Q: What is the target, and where does the binder sit on it?

A: It is an HTH TetR-type domain-containing protein. The site is a mostly helical surface mixing hydrophobic and charged side chains. All structures and outcomes here are computed predictions, untested by experiment.

Q: The target sequence is: MSTTGRRPDAAQNRTRIVEAARAALAESQHVHLNEIAKRAGVGQGTLYRNFSNREALLAEVYRRDVDELVAAATDLLAAHEPGEALRKWLDRVIDYAEVKRGVLAALEPEAWQDLVAHSHNPIEGALGLLLDAAKAAGSIRTDVGARGVLLLIAYLSRVRHDEWEAMARPLMNVIFDGLRRQGADG

The starting 64-residue minibinder is: GFDITIEEVLEIYKDDGDALFSWLDFAMSIALENLDPDDEESRERYDEDVEFLQEVLRQYRAQQ

Folding the sequences together gives this model.
């Protein structure tokens, strides 16, 4: 076992801080660095050594969620039939959208725009991969592409935060059920 | 274009920041979905839309 406090412990501290910040954003729009440090089980000095300010921490939370959502597309396709992979992936979009709102509400306008713009193409690509596989397998309709599905998903952002738990997942299920029909006969 | 002024957006959401951020997220998503990166006119329209949304957020925070 390596000595405690070396490189592996530093990476573990960074991950714990990001996970604590993510949990805090899911619970409240108020994000305080001292509460995040406490939740992560690290001192405030350790937190500041990992993240120079609140904006840097929240950007990392968002970046990790985007990376995980994008990676999930290939992982789910490797583990499931394409239609089921798509369904599971869309469920994860619900969790991603909740964190995204909390992060974006906390960022300066330029940082907000930069993060959203840089994440859009990877997410659209991940959705396209899932849709193409599901179409090839015959499990979804062929007349709706990634742009159309993203427009439907974008509308979910109109669901208020206090209604999210009750409405977001059922509405995503409606979207997925609509995709499951073979549209090739049209 | 969003066919609404900054002042109108801020008045609608003056007491509900959660609803404002939901609207901003929706509006930004639409701007990105309408962007054709190979068309200069589309890129100019996108830039104008983004500046509008950034200014809404900037002014909202200045009122807090």
């Amino acid at each position: 076992m390596s000595t405690t406090g070396r490189r592996p412990d530093a990476a573990q501290n960074r991950t714990r801080i990001v996970e604590a910040a993510r949990a805090a954003l899911a619970e409240s729009q108020h994000v305080h660095l001292n509460e995040i440090a406490k939740r992560a089980g690290v001192g405030q000095g350790t937190l500041y050594r990992n993240f120079s300010n609140r904006e840097a921490l929240l950007a990392e939370v968002y970046r990790r969620d985007v990376d995980e959502l994008v990676a999930a597309a290939t992982d789910l396709l490797a583990a499931h039939e394409p239609g089921e992979a798509l369904r599971k992936w869309l469920d994860r979009v619900i969790d991603y959208a909740e964190v995204k709102r909390g992060v974006l509400a906390a960022l300066e306008p330029e940082a907000w725009q930069d993060l959203v713009a840089h994440s859009h193409n990877p997410i659209e690509g991940a959705l396209g991969l899932l849709l193409d596989a599901a179409k090839a397998a015959g499990s979804i309709r062929t007349d709706v592409g990634a742009r159309g599905v993203l427009l439907l998903i974008a509308y979910l952002s109109r669901v208020r935060h206090d209604e999210w738990e009750a409405m977001a997942r059922p509405l995503m299920n409606v979207i997925f059920d609509g995709l499951r029909r073979q549209g090739a006969d049209g | 274009g969003f066919d609404i002024t900054i002042e109108e957006v801020l008045e609608i959401y003056k007491d509900d920041g959660d609803a404002l951020f939901s609207w901003l997220d929706f509006a930004m998503s639409i701007a990105l979905e309408n962007l054709d990166p190979d068309d200069e006119e589309s890129r100019e329209r996108y830039d104008e839309d983004v500046e509008f949304l950034q200014e809404v957020l900037r002014q909202y925070r200045a009122q807090q």

How do I tell their residues apart?

A: Apart from target Gln29, the target residues discussed are numbered 100 or above. The rest, and all mutations, belong to the binder. Each round starts from the best design so far, the parent sequence.

Q: The first round is F21I, in binder helix 2, where Phe21 rests against target Ala105. Is it affinity-enhancing, affinity-reducing or affinity-neutral?

A: Affinity-neutral, by prediction, so the parent sequence stays. Isoleucine also reaches Ala105, suggesting that this contact needs no aromatic ring.

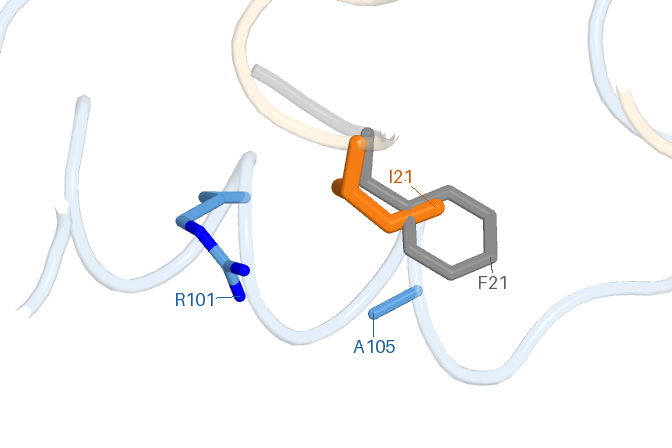
F21I beside target Arg101 and Ala105, with the old side chain gray, the new one orange and target residues blue. Each close-up shows one of several predicted models, with close polar atoms joined by dashes; the text counts only contacts that most of the models share.

Q: In helix 2, Leu24 grazes target Trp112, while Asp25 forms a salt bridge with Lys100 and lies against Ser157. What do L24S and D25G do to affinity?

A: Predicted affinity decreases sharply, and the pair is dropped. No reliable bound structure emerges. Losing the salt bridge, removing a hydrophobic side chain and loosening the helix with glycine could all contribute.

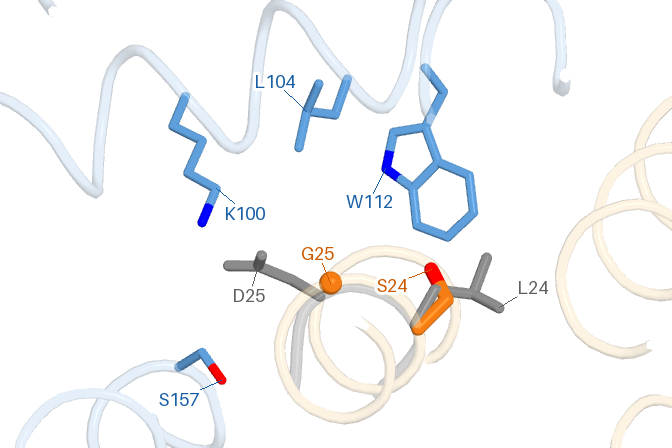
L24S and D25G laid onto the earlier design's pose, near target Lys100, Trp112 and Ser157.

Q: Further along, Leu32 contacts target Val116, Ala117 and His120. Glu33 pairs with Arg147, hydrogen-bonds to His120 and lies against Leu150 and Leu151, near the like-charged Glu124. Does binding survive L32F and E33K intact?

A: No, it is predicted to weaken, and neither is kept. The binder's placement becomes uncertain. Lysine may be repelled by Arg147, or phenylalanine may crowd its neighbors.

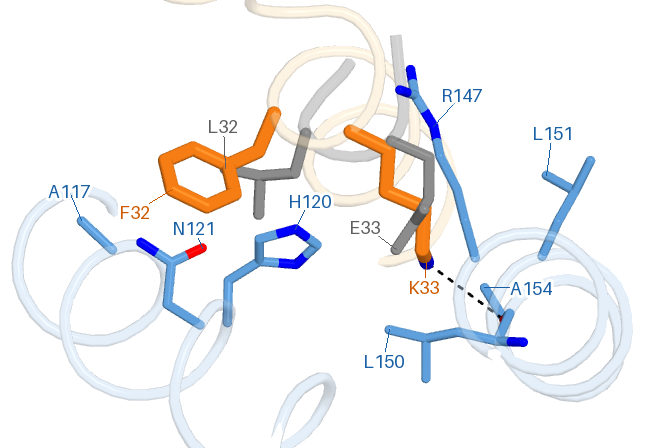
L32F and E33K near target Ala117, His120, Arg147 and Leu151.

Q: Ser29, also in helix 2, only brushes target Lys100 and Ala154. With S29D, plus E33I replacing that same glutamate, does the variant bind more tightly than the parent sequence?

A: Yes, it is predicted to bind more tightly, and both carry forward. Asp29 forms a salt bridge with Lys100. Ile33 lies against Leu150 and Leu151 and keeps a backbone hydrogen bond to Arg147, while binder Leu57 gains contact with Trp112. The new charge pair, a better match to the leucines or relief from Glu124 repulsion could each help.

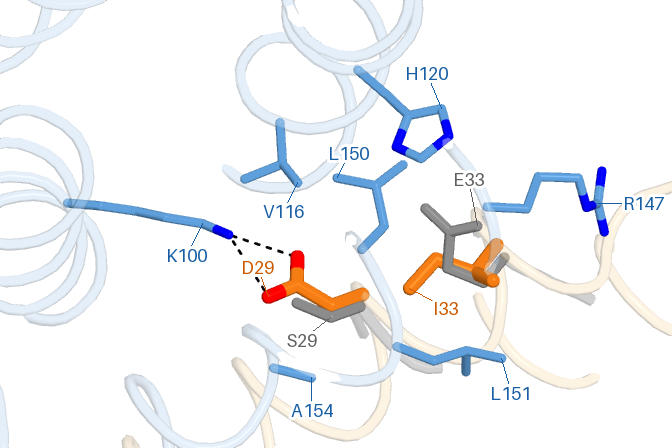
S29D and E33I with target Lys100, Arg147, Leu150 and Leu151.

Q: Asp18 in helix 2 hydrogen-bonds to target Gln29, and Arg61 in helix 3 to the backbone of Ala105 and Leu107. Do D18G and R61G reduce the binder's hold?

A: No, the modelled hold is about the same, and the parent sequence stays. Neither glycine makes a lasting contact, and binder Asp25 and Gln54 each lose one. The contacts don't explain this tolerance.

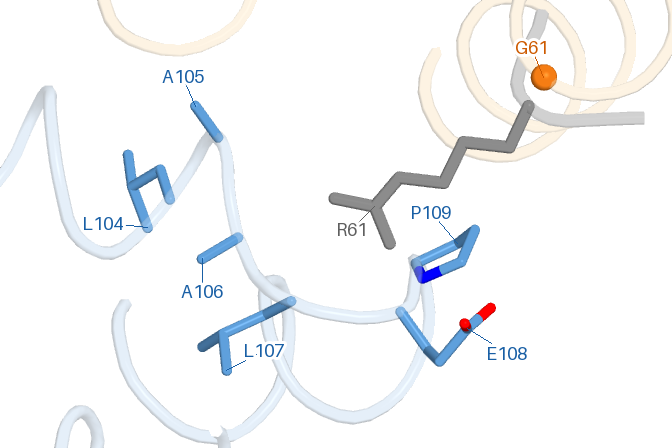
R61G beside target Ala105, Leu107 and Pro109.

Q: Met28 in helix 2 leans on target Trp112 and Val116. How would you categorize M28I?

A: As affinity-enhancing in the prediction, so it joins the parent sequence. Ile28 keeps both partners, and binder Phe21 gains Arg101, Leu104 and Trp112, although Leu24 and Arg61 each lose a contact. A shorter, branched side chain may let the helix settle better.

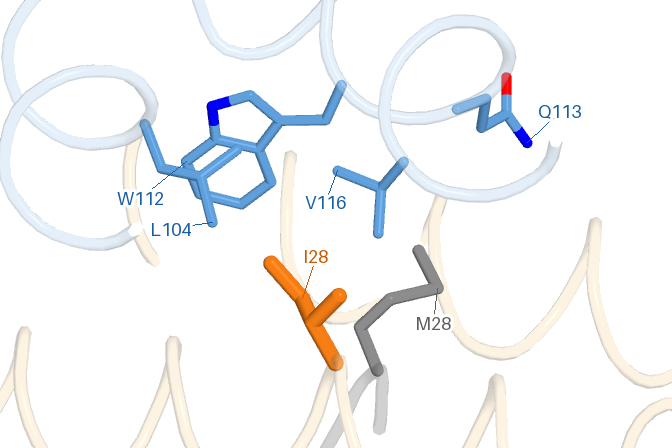
M28I against target Trp112 and Val116.

Q: Asp18 now just skims target Gln29 and Arg101, while Leu32 sits against Val116 and His120. What is the effect of D18H with L32M?

A: Computed affinity decreases, so both are discarded. Met32 keeps leucine's contacts, His18 only grazes target Gln29 and His161, and Phe21 loses its recent gains. Removing a negative charge near Arg101, or adding methionine's flexibility, may be the cost.

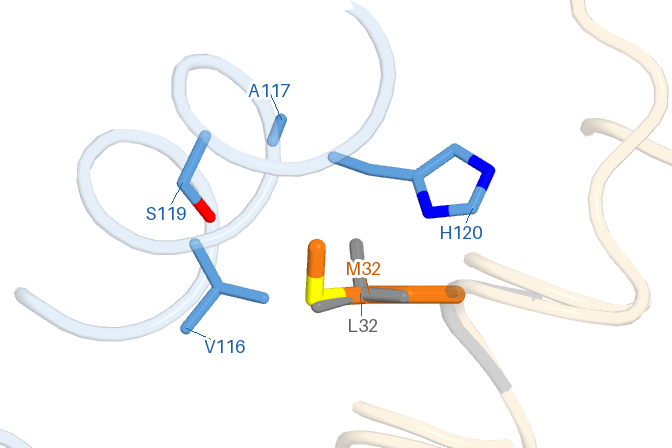
L32M near target Val116, Ala117 and His120.

Q: In helix 2, Phe26 covers target Ala154, Tyr155 and Arg158, and Asn34 hydrogen-bonds to Arg147. Does binding withstand F26A and N34Q?

A: Yes, it is predicted to stay intact, though the parent sequence is retained. Ala26 touches only Arg158, and Gln34 hardly reaches Arg147. New contacts may compensate, including binder Ile30 against Tyr155 and a salt bridge from Asp18 to Arg101.

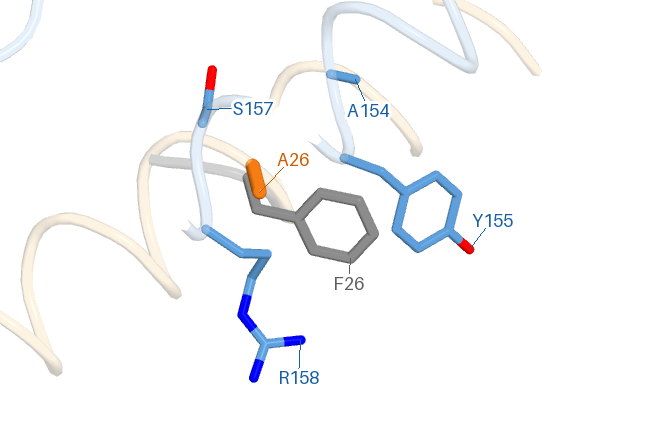
F26A beside target Ala154, Tyr155 and Arg158.

Q: Ile33 nestles against target Arg147, Leu150 and Leu151, and the binder's loop residue Pro37 brushes Asn121. Do I33F and P37V give tighter binding?

A: No, modelled binding is weaker, and the pair is left behind. Phe33 loses Leu150, Asn34 loses its hydrogen bond to Arg147, and Val37 remains peripheral. The ring may fit this patch poorly, though replacing proline could also alter the loop.

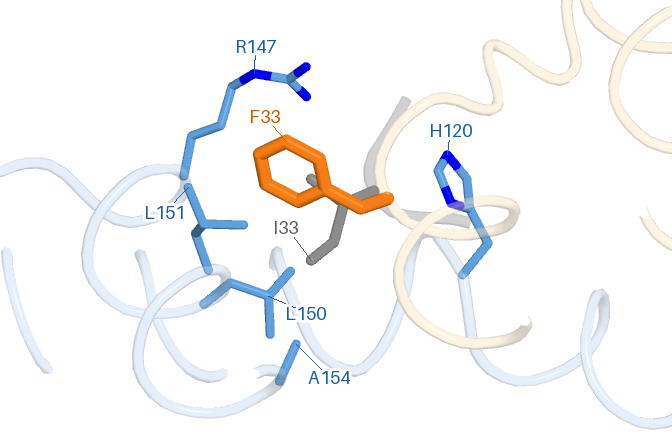
I33F among target Arg147, Leu150 and Leu151.

Q: Ser22 in helix 2 hydrogen-bonds to target Arg101. Does S22G loosen the hold?

A: No, the predicted hold becomes firmer, and Gly22 is kept. Its backbone hydrogen-bonds to Ser157, while Asp18 gains a salt bridge with Arg101 and contact with Arg160. Removing the side chain probably allows a closer approach, outweighing glycine's usual cost in a helix.

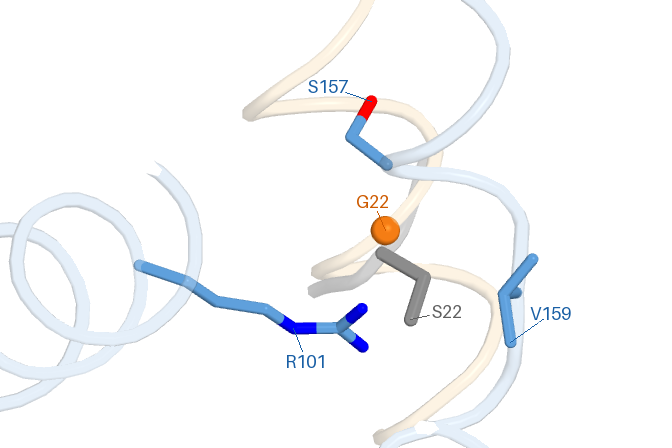
S22G near target Arg101 and Ser157.

Q: In helix 3, Val50 touches target Gln113. Gln54 contacts Pro109 and Trp112, and hydrogen-bonds to the Pro109 backbone. Which category fits V50A with Q54R?

A: Affinity-enhancing, as computed, and both enter the parent sequence. The Ala50 backbone and Arg54 both hydrogen-bond to Gln113, and Arg54 lies along Pro109, Glu110 and Gln113. The smaller residue may make room for the long arginine, whose charge suits nearby Glu110.

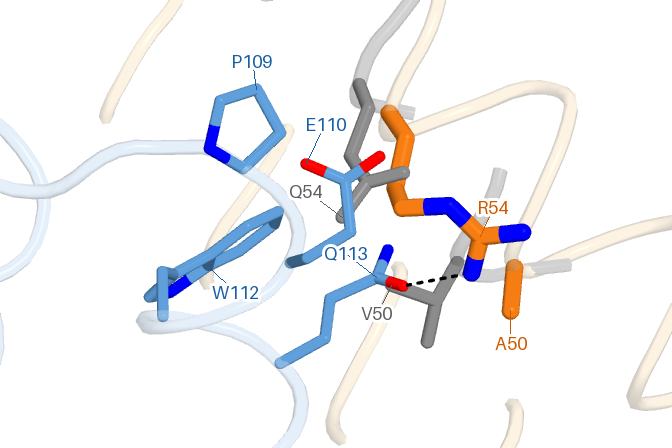
V50A and Q54R with target Pro109, Glu110 and Gln113.

Q: Ile4, in a binder loop, has no stable target contact, and Phe21 now rests on Ala105. How do I4M and F21I affect affinity?

A: No discernible effect is predicted, and neither is adopted. Met4 makes no lasting contact either, while Ile21 touches Leu104 and Ala105. Again, either hydrophobic side chain seems adequate at position 21.

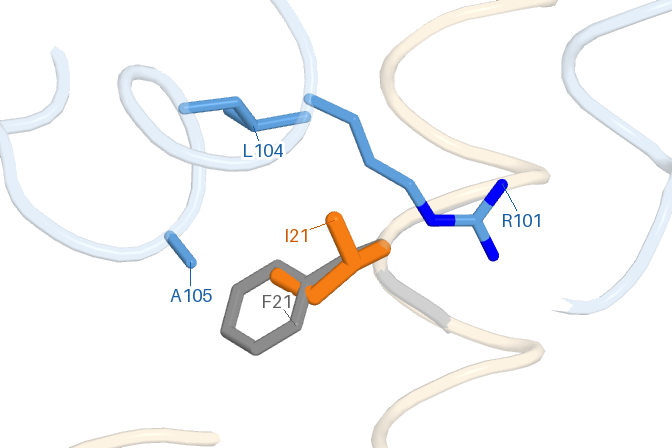
F21I beside target Arg101, Leu104 and Ala105.

Q: Ala50 has its backbone hydrogen bond to target Gln113. Does binding survive the reversal A50V intact?

A: No, it weakens in the prediction, so alanine stays. Val50 has no stable target contact, and Arg54 no longer lies against Glu110 and Gln113, touching Trp112 instead. This isolates a benefit of alanine when Arg54 is present, probably because its small size helps the arginine sit well.

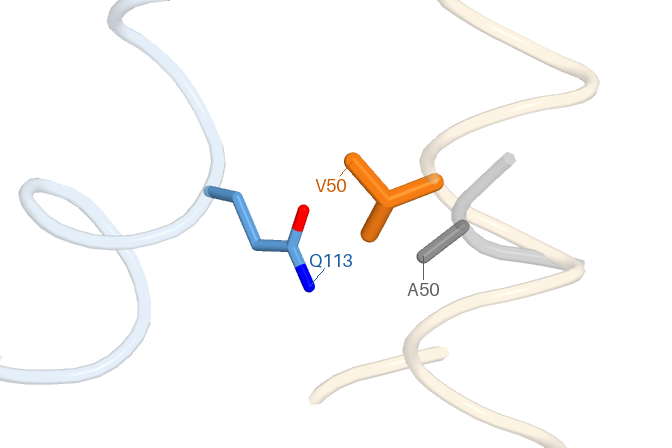
A50V near target Gln113.

Q: Asp25 still pairs with target Lys100, and Ile33 still meets Arg147, Leu150 and Leu151. Does a variant with D25F and I33K bind more tightly?

A: No, predicted binding is far weaker, and both are rejected. There is no dependable pose to interpret. Plausibly, Phe25 sacrifices the salt bridge while Lys33 puts a positive charge beside an arginine and two leucines, but their effects cannot be separated.

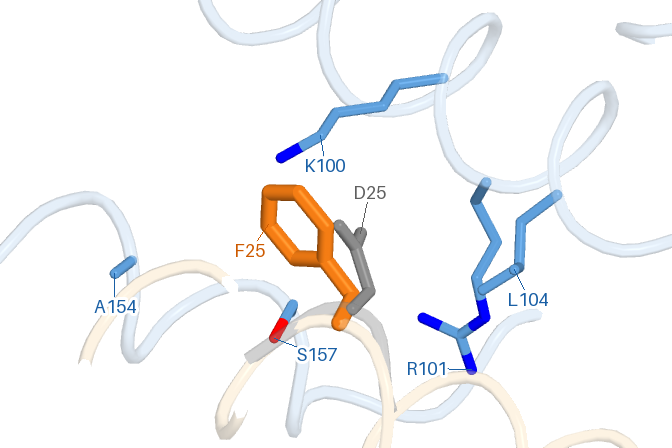
D25F laid onto the earlier design's pose, near target Lys100, Leu104 and Ser157.

Q: In helix 2, Ala19 lightly touches target Arg160, and Trp23 grazes Arg158. Do A19G and W23L reduce the hold?

A: Yes, the modelled hold is reduced, and the parent sequence stands. Gly19 skims both arginines, Leu23 settles against Arg158 and Asp18 regains Arg160, so the contacts don't explain the decline. The binder's own helix or core may be less stable.

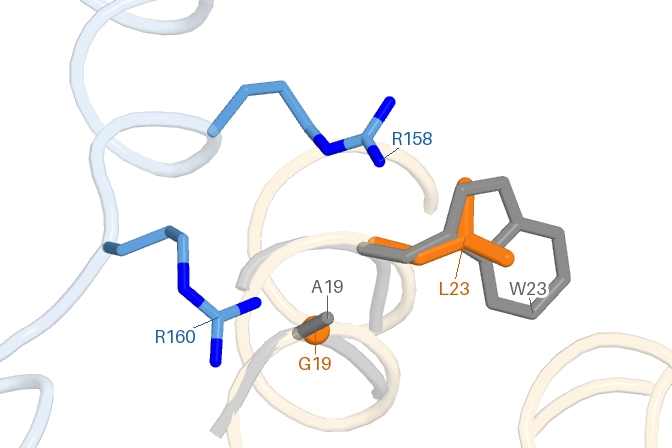
A19G and W23L beside target Arg158 and Arg160.

Q: Ile28 now lies against target Trp112 and Gln113. Is I28F enhancing, reducing or neutral for affinity?

A: Affinity-reducing, by prediction, so isoleucine remains. Phe28 keeps both partners, but Gly22 and Phe26 lose their backbone hydrogen bonds to Ser157, and Leu24 loses Trp112. Despite some gains elsewhere, the bulky ring probably shifts the helix unfavorably.

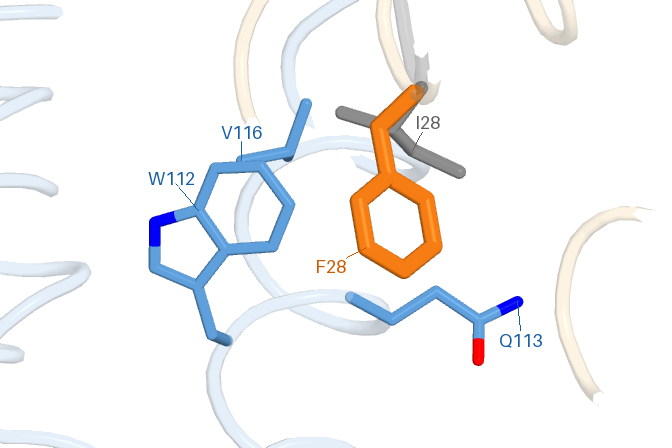
I28F against target Trp112, Gln113 and Val116.

Q: Phe26 spans target Ala154, Tyr155 and Arg158, with its backbone bonded to Ser157. What happens to affinity with F26W, plus I28T at the position facing Trp112 and Gln113?

A: Computed affinity shows no discernible change, and the parent sequence stays. Trp26 covers the same residues without the backbone bond, and Thr28 retains only Trp112. Threonine's compact, branched shape may stand in for isoleucine, though the mutations could offset each other.

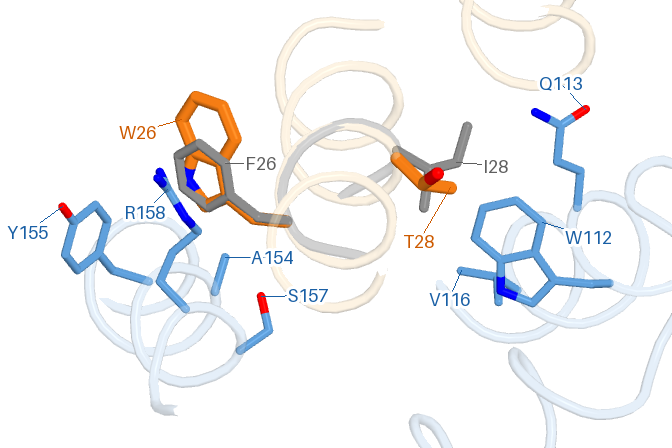
F26W and I28T with target Trp112, Gln113, Tyr155 and Arg158.

Q: Arg61 in helix 3 hydrogen-bonds to the target backbone at Ala105 and Leu107. Does binding come through R61L intact?

A: No, it is predicted to weaken greatly, so arginine stays. Leu61 touches Pro109, but its side chain cannot donate hydrogen bonds, and Ala50 loses its bond to Gln113. Since glycine is tolerated here alongside D18G in an earlier parent sequence, losing arginine's bonds may not be the whole explanation. Leucine may displace helix 3, or this design may depend more on Arg61.

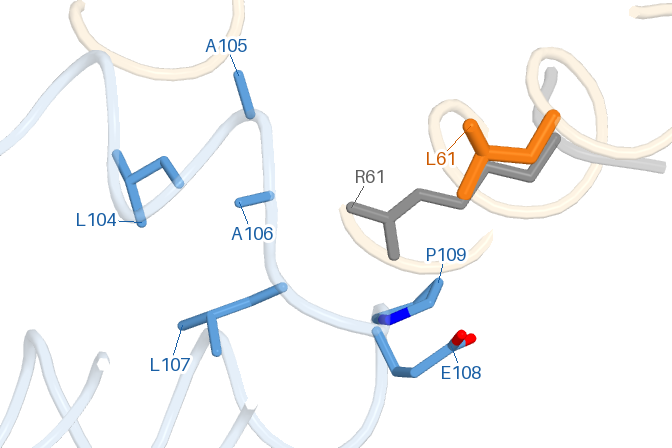
R61L near target Ala105, Leu107 and Pro109.

Q: Which design is best overall?

A: The one carrying S22G, M28I, S29D, E33I, V50A and Q54R. It is predicted to bind far better than the start, with a confidently modelled interface. Its sequence is: GFDITIEEVLEIYKDDGDALFGWLDFAIDIALINLDPDDEESRERYDEDAEFLREVLRQYRAQQ

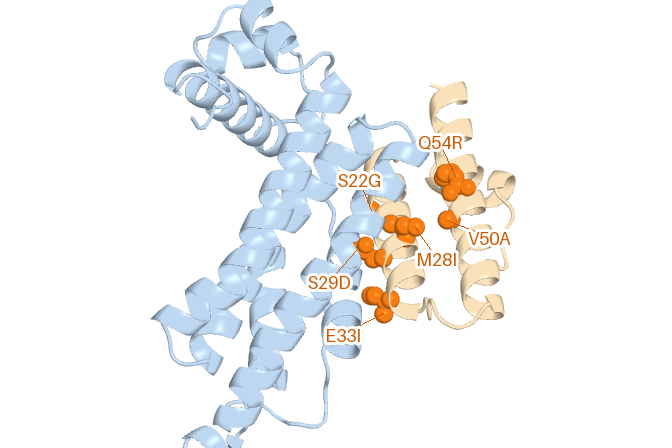
The final complex, with the target pale blue, the binder pale orange and side chains that differ from the start as orange spheres.

Q: What does this target want from a binder?

A: Along helix 2, the predictions favor acidic Asp25 and Asp29 facing target Lys100, compact Ile28 against Trp112, Leu32 near Val116, and aliphatic Ile33 against Leu150 and Leu151. Glycine suits position 22, beside Ser157. Along helix 3, they favor small Ala50 with Arg54 around target Gln113, and Arg61 reaching the target backbone. Positions 21 and 26 appear more tolerant of different hydrophobic side chains.

They disfavor phenylalanine at 28, valine at 50 alongside Arg54, and especially leucine at 61. Removing Asp25, or placing lysine or phenylalanine at 33, also looks unfavorable, although the evidence for positions 25, 29, 32, 33 and 54 comes only from paired mutations.